Q: What kind of surface does this minibinder cover on its target, triosephosphate isomerase from Bacteroidota?

The target sequence is: MRKKVIAGNWKMNKTLEEGLSLASEVANMAKDEVPADVNLVMCIPYISLAAVSKVINDKVAIGAQNVYQKESGAFTGEISAPMLKSVGVKYVIIGHSERREYFGETNQQLADKVTISLANGLTPLFCCGETLAQREAGIHINFVNAQLTESLFHLSPEDFKKVVIAYEPIWAIGTGVTASDEQAQEMHAKIREHLASKYGAAVADEISILYGGSMKPDNAKGLLACKDIDGGLIGGASLKSRDFIDIAKSY

The starting binder is: MEYTEEEKEVIKAKKKILKDMVREQLKNNPNADKEQAEKLIKYIEKPDMKYPGATEELLTVVIMLVKK

Here is the predicted structure of the unmutated complex.
Amino acid sequence: MRKKVIAGNWKMNKTLEEGLSLASEVANMAKDEVPADVNLVMCIPYISLAAVSKVINDKVAIGAQNVYQKESGAFTGEISAPMLKSVGVKYVIIGHSERREYFGETNQQLADKVTISLANGLTPLFCCGETLAQREAGIHINFVNAQLTESLFHLSPEDFKKVVIAYEPIWAIGTGVTASDEQAQEMHAKIREHLASKYGAAVADEISILYGGSMKPDNAKGLLACKDIDGGLIGGASLKSRDFIDIAKSY
Amino acid sequence: MEYTEEEKEVIKAKKKILKDMVREQLKNNPNADKEQAEKLIKYIEKPDMKYPGATEELLTVVIMLVKK
């Protein structure tokens, strides 16, 4: 059985005090309401990681929203994987569409981020996905497969099993349009097919692939019932404790 | 993103290189996916294709055509 992962991406939201309040609410609700086999993660701004780590419980993990690909050095403003490990971070978002678009992250940079994260015991939440233009052009499956190949296929099978993949239908982000259950399942199945082409079916079947589009309480049950959808990378709904917990209960 | 005239010329040159590579793969690899290659060339020709980074990502797609 693949790991069930519900990861909340706060993005650039919540001051420290607001973040402590939300994280405390989520942790308390998760203890009471979320099944033991659901891995619940909050991916929060750097400035909140250390403080939030001290107010949550063992039901909820914290994640970072980014990491730098070097272990240390003259990279003013960047945060390293050892720094994240030192404050109890367990997960890290790598290759989020906003970072690819706004900051020009390349597939090779992301491969390096995955490698350094794994070397420091962090679980990568590796994001991939196509734009609407790519989908309309009919190159979207090959484009997503290329992202996976270039950033992940250098890994040994043992290390590859530690990665969680998040599929982001970028055309569904910020547009009010969401993928149907069938559209999401199709892409998740194509992604798993590509993983199997490199690592074999047994390894590919172990990999959790999260849906990173607009998952909300009212659509989560349908999405999570899909054969190849193992969880969600949640944006806006992760900023409300009730919505986030209701999604985690929707398996 | 607005590009300077100099940046537009660099982008034009990079698009030509990518298209030439796709055409070379089609010519040299009998297993290449011809339909996907044609779609890729049309995508590369779109005037609003975003940079930076797009060239490197598309290079990997071109290389994957060889595996078919």

A: The site is mostly helical, with some loop, and mixes polar and nonpolar side chains. Every structure and outcome here is computed, and none comes from an assay. Residues numbered 100 and above are the target's; lower numbers are the binder's. Each round is compared with the parent, the best design so far.

Q: The first round is K46R/K50P/E57D, in helix 2, the following loop and helix 3. What happens?

A: Predicted affinity is essentially unchanged, so the start remains the parent. Two swaps preserve charge and the proline stiffens the loop, but neither design has a reliable placement on the target.

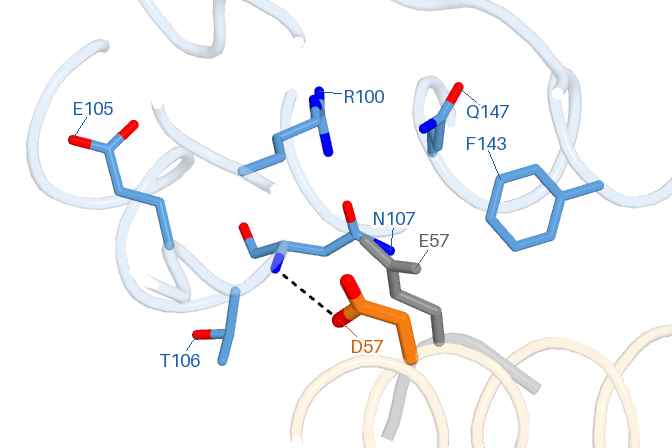
Binder swap E57D near target R100, N107 and F143, with the old side chain gray, the new one orange and target residues blue. Here and below, any dashes link polar atoms that lie close in one sampled model; a bond that most other predictions lack is treated as absent in the text.

Q: What about L40I in helix 2 with V61S/M64S in helix 3?

A: The variant is inferior by the score. The serines remove nonpolar surface and may weaken the helix, though without a trustworthy pose that is only a guess.

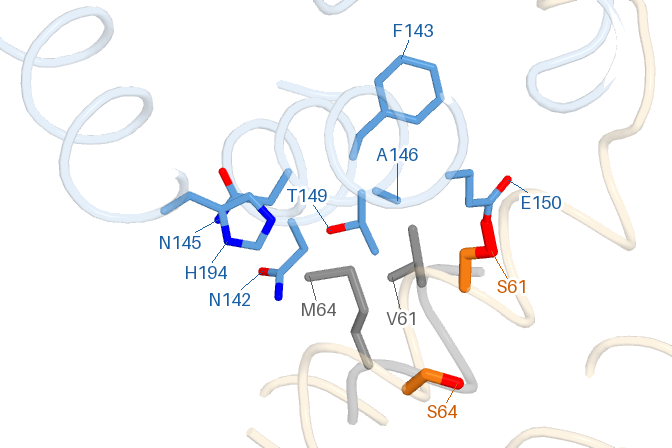
V61S/M64S beside target N142, F143, A146 and H194.

Q: And Q36L/K39R in helix 2, with E57I?

A: Predicted affinity stays about level. Two polar side chains turn hydrophobic, yet the binder still finds no definite position, and the parent stays.

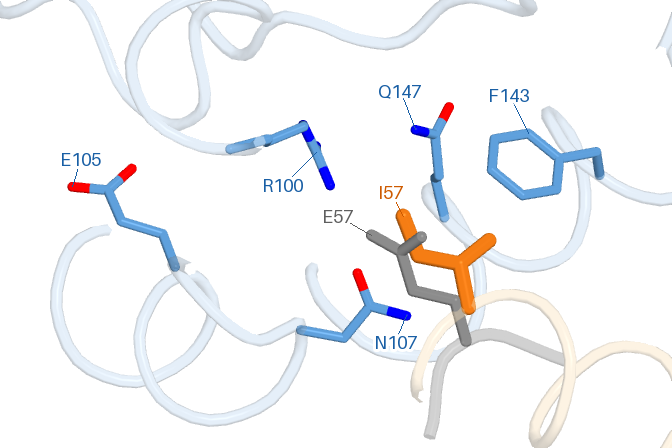
E57I near target R100, N107 and F143.

Q: How does Q36N/E56L/L58E fare?

A: Predicted affinity is lower. The swaps shorten an amide and exchange an acid and a leucine along helix 3. The placement remains uncertain, so contacts cannot explain the drop.

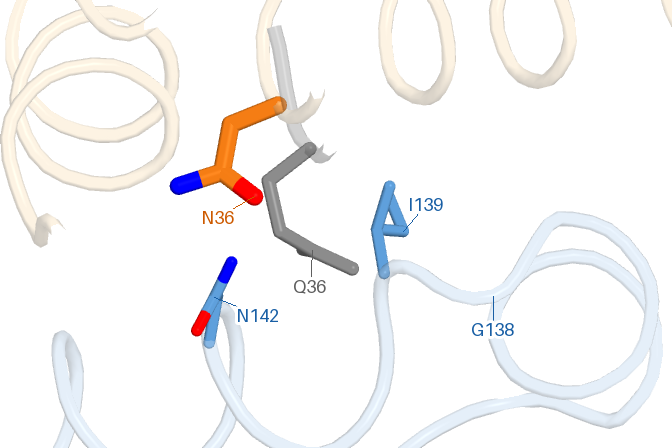
Q36N beside target G138, I139 and N142.

Q: What does T60Y/V61Q do in helix 3?

A: It is inferior to the parent by the score. Two compact side chains become larger ones, but there is no dependable pose in which to judge their fit.

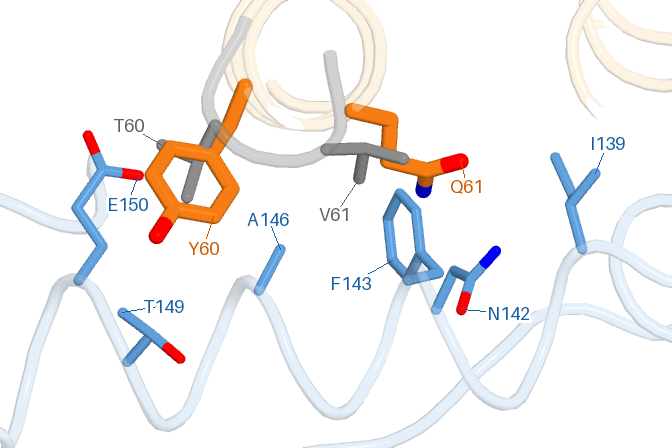
T60Y/V61Q near target N142, F143, T149 and E150.

Q: What comes of K39R/E57T/L65I?

A: Predicted affinity is higher, and this becomes the parent. A defined pose emerges. R39 hydrogen-bonds to the backbone of target A137 and rests against G138. T57 hydrogen-bonds to N107 and lies against F143 and A146, while I65 makes no lasting contact. Threonine offers both a hydroxyl and a methyl group, which plausibly suits this mixed patch, though the three swaps share the credit.

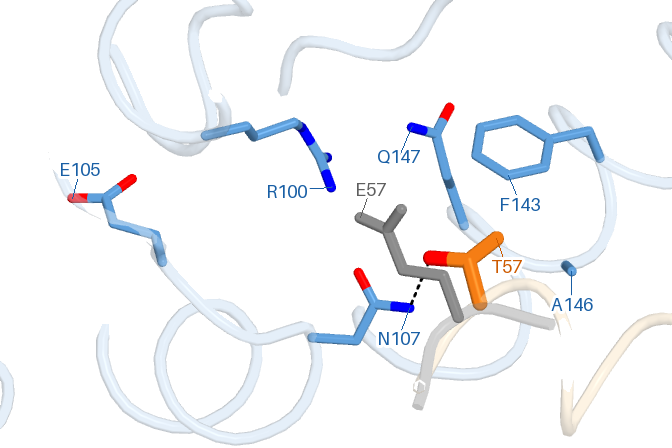
E57T among target N107, F143 and A146.

Q: What about K50H in the loop, with A54L/L58E in helix 3?

A: Predicted affinity is far lower, and the pose becomes unreliable. In the parent, K50 forms a salt bridge with target E101, A54 grazes F143, and L58 sits against that ring. Histidine probably weakens the salt bridge, and glutamate would put a charge beside an aromatic surface. The effect of A54L cannot be separated out.

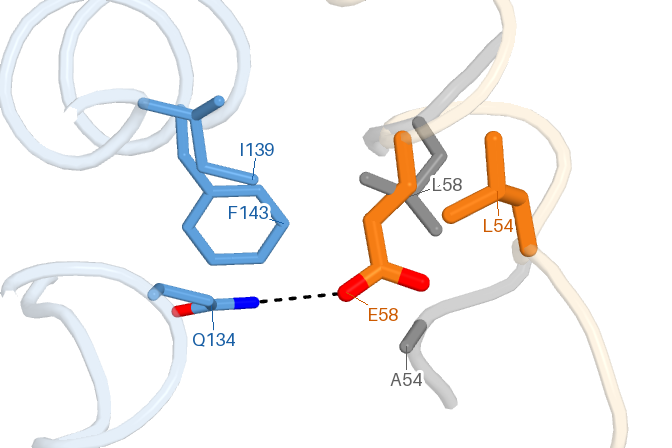
A54L/L58E near target Q134, I139 and F143.

Q: And Y43F in helix 2, with E56A/V61I?

A: By the score it is far inferior, with no dependable pose left. The parent's Y43 lies across target A133, Q134, A137 and I139 and hydrogen-bonds to Q134; phenylalanine lacks its hydroxyl. V61 nestles against N142 and F143, where isoleucine may crowd. Removing the charge of E56 near E150 looks helpful in principle, but any benefit is outweighed.

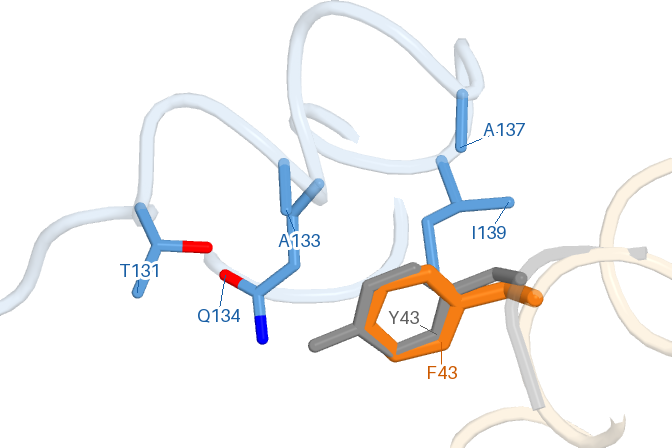
Y43F beside target A133, Q134, A137 and I139.

Q: How does Y51Q in the loop with M64L in helix 3 turn out?

A: Predicted affinity is far higher, and both swaps carry forward. Y51 has no persistent contact, whereas Q51 leans on target E101. M64 meets N145, A146 and T149; L64 keeps the first two and reaches H194 instead of T149. Elsewhere, P52 settles against G104, T60 against T149, and T57 gains a hydrogen bond to E150. The binder seems to seat better as a whole.

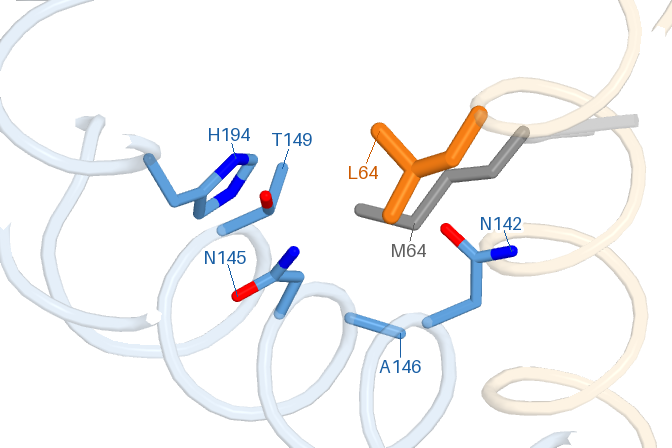
M64L among target N145, A146, T149 and H194.

Q: What happens with A54L/E56Q?

A: This pair is far superior by the score and gives the new parent. A54 makes no regular contact in the previous parent, but the longer L54 reaches target F143, a natural partner for leucine. Q56 only brushes E150, as E56 does, but without the like charge. Either could contribute. The earlier loss involving A54L therefore probably owes more to K50H or L58E.

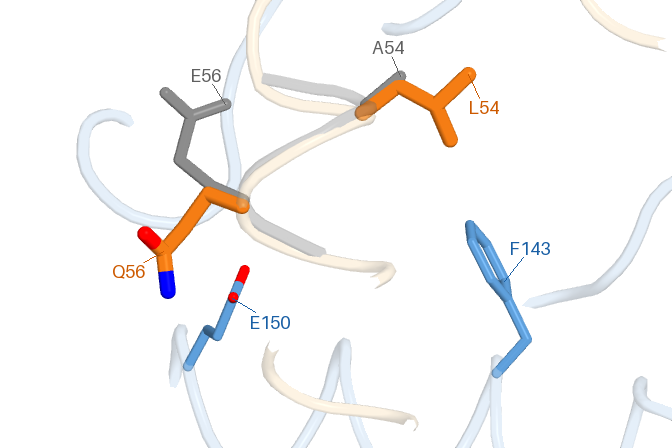
A54L/E56Q beside target F143 and E150.

Q: What about V10E/V22T in helix 1, with P47V in a loop?

A: Predicted affinity is higher, so all three are kept. None of these positions holds a contact with the target before or after, and the interface offers no explanation. An effect on the binder's own fold is possible.

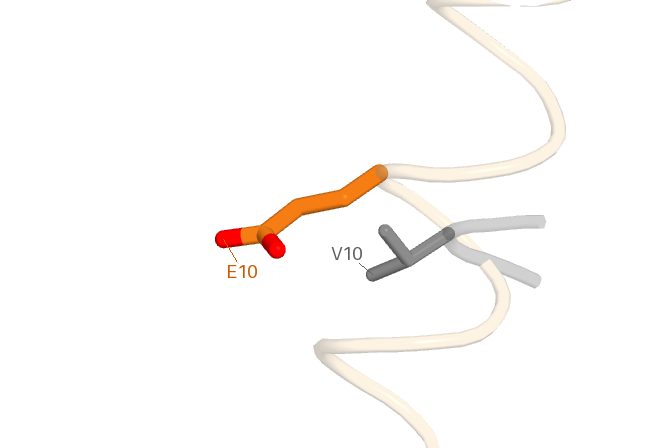
V10E, with no target residue close enough to be drawn.

Q: And R39Y/T57V?

A: Predicted affinity ends up far lower. Y39 still touches target G138 but loses the arginine's hydrogen bond to the A137 backbone. V57 contacts F143, A146 and E150, but gives up the threonine's hydrogen bonds to N107 and E150. Valine is nearly the same shape as threonine, so the lost polar bonds, at either position, are the likely cost.

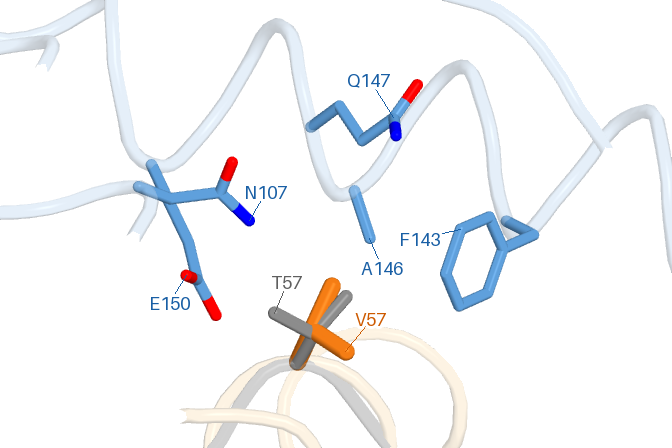
T57V among target N107, F143, A146 and E150.

Q: What does Q56K/T57Y give?

A: The variant is far inferior by the score, and its placement is uncertain. Lysine might complement target E150, which Q56 merely skims. Tyrosine, however, is probably too large for the space T57 occupies among N107, F143 and E150.

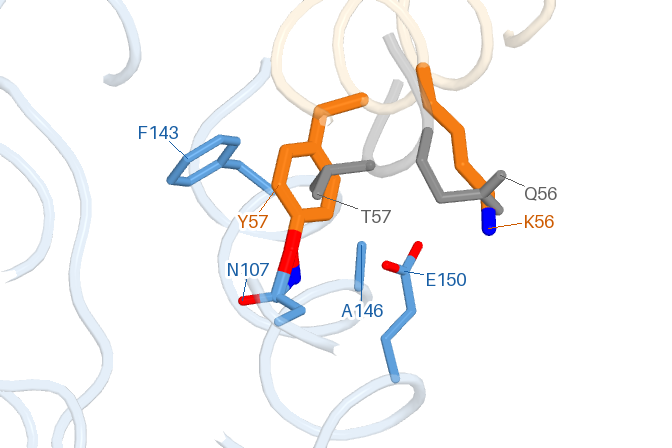
Q56K/T57Y near target N107, F143 and E150.

Q: How about Q56E/L64R?

A: Predicted affinity is far lower. E56 restores a negative charge near target E150, still with little contact. R64 touches T149, abandoning the leucine's place against N145, A146 and H194. R39 also loses its bond to the A137 backbone, and T60 its contact with T149, suggesting that the whole binder shifts.

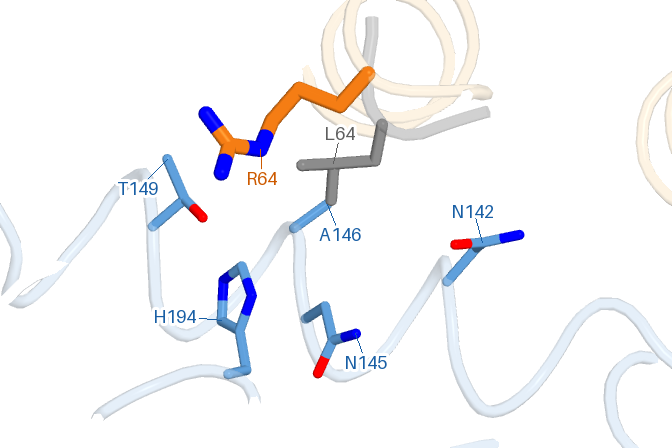
L64R near target N145, A146, T149 and H194.

Q: What is the result of E38K/Q51P/T57Q, spanning helix 2, the loop and helix 3?

A: It is inferior by the score. Position 38 stays clear of the target, and P51 loses the faint contact Q51 has with R100, E101 and G104. Q57 remains against F143 but bonds to neither N107 nor E150. Being polar is apparently not enough here; the group must also sit at the right distance.

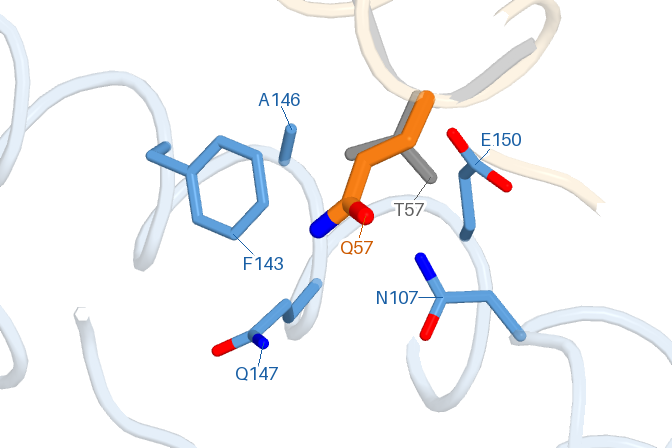
T57Q among target N107, F143 and E150.

Q: And Y43D, with G53V in the loop?

A: Predicted affinity is far lower, and no reliable pose remains. Aspartate cannot supply the ring that Y43 lays over target Q134, A137 and I139, and is probably too short to keep the Q134 hydrogen bond. G53 just grazes T106, and valine could crowd that spot or strain the loop.

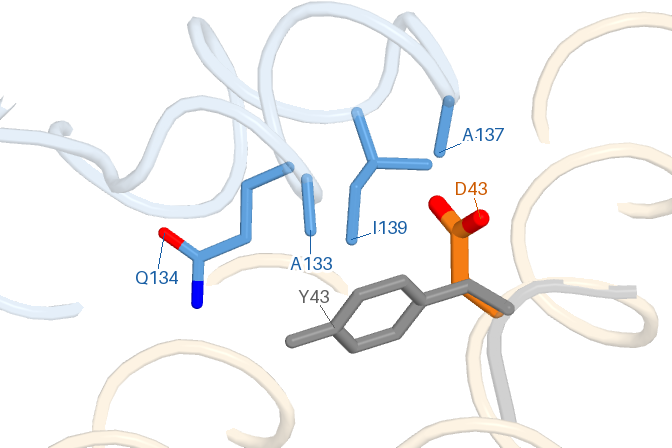
Y43D, laid onto the earlier design's pose, beside target Q134, A137 and I139.

Q: What about R39V/T57K?

A: By the score this is far inferior, and the binder no longer has a definite position. Valine has no side-chain donor to replace the bond from R39 to the target A137 backbone. Lysine is long and charged, and seems unlikely to reproduce the close fit of T57 with N107, F143 and E150.

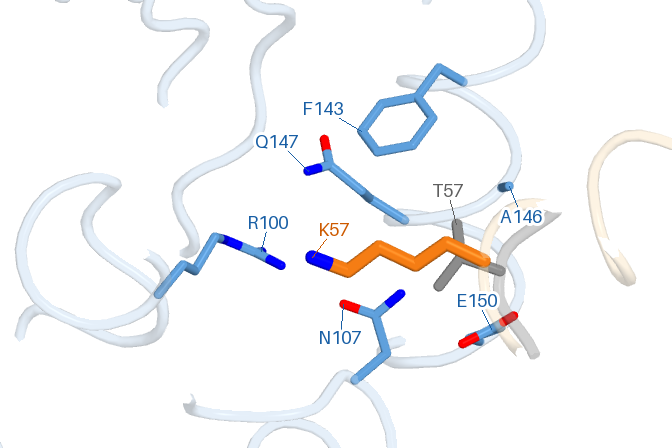
T57K near target N107, F143 and E150.

Q: Which design is best overall?

A: The parent from round 11, which carries V10E/V22T/K39R/P47V/Y51Q/A54L/E56Q/E57T/M64L/L65I. Its predicted affinity is far higher than that of the start, and its interface is modelled with confidence.

Its sequence is: MEYTEEEKEEIKAKKKILKDMTREQLKNNPNADKEQAERLIKYIEKVDMKQPGLTQTLLTVVILIVKK

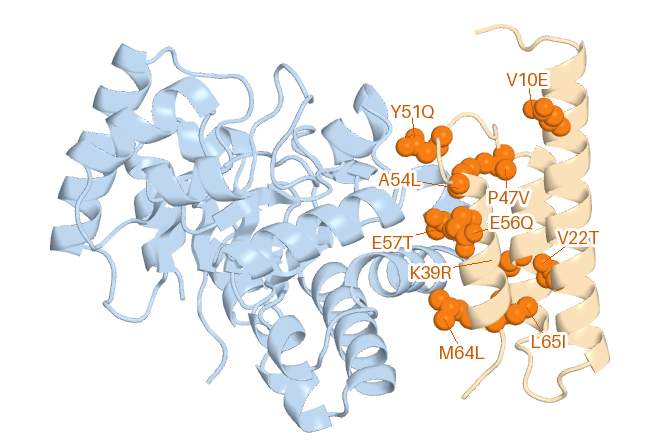
The whole final complex, with the target pale blue, the binder pale orange and side chains that differ from the start as orange spheres.

Q: So what does this target want from a binder?

A: The predictions favor a nonpolar core with well-placed hydrogen bonds around it. On binder helix 3, the aliphatic L54, L58 and V61 gather around target F143, and L64 fits against N145, A146 and H194. Position 57 appears to need a small hydroxyl side chain, with threonine bonding to N107 and E150. T60 also bonds to E150 while touching A146 and T149, and neutral glutamine suits position 56 next to that acid.

On helix 2, the predictions favor a long donor at position 39, with arginine reaching the A137 backbone, and tyrosine at 43, covering A137 and I139 while bonding to Q134. Q36 bonds to N142 and the G138 backbone, and L40 meets I139. In the loops, P52 rests on G104 and K68 bonds to S197.

Since swaps always come in groups, the cautions are inferences. The predictions argue against a charge at 58 or 64, an acid at 56, a large or purely nonpolar side chain at 57, and giving up the hydrogen bonds of R39 or Y43.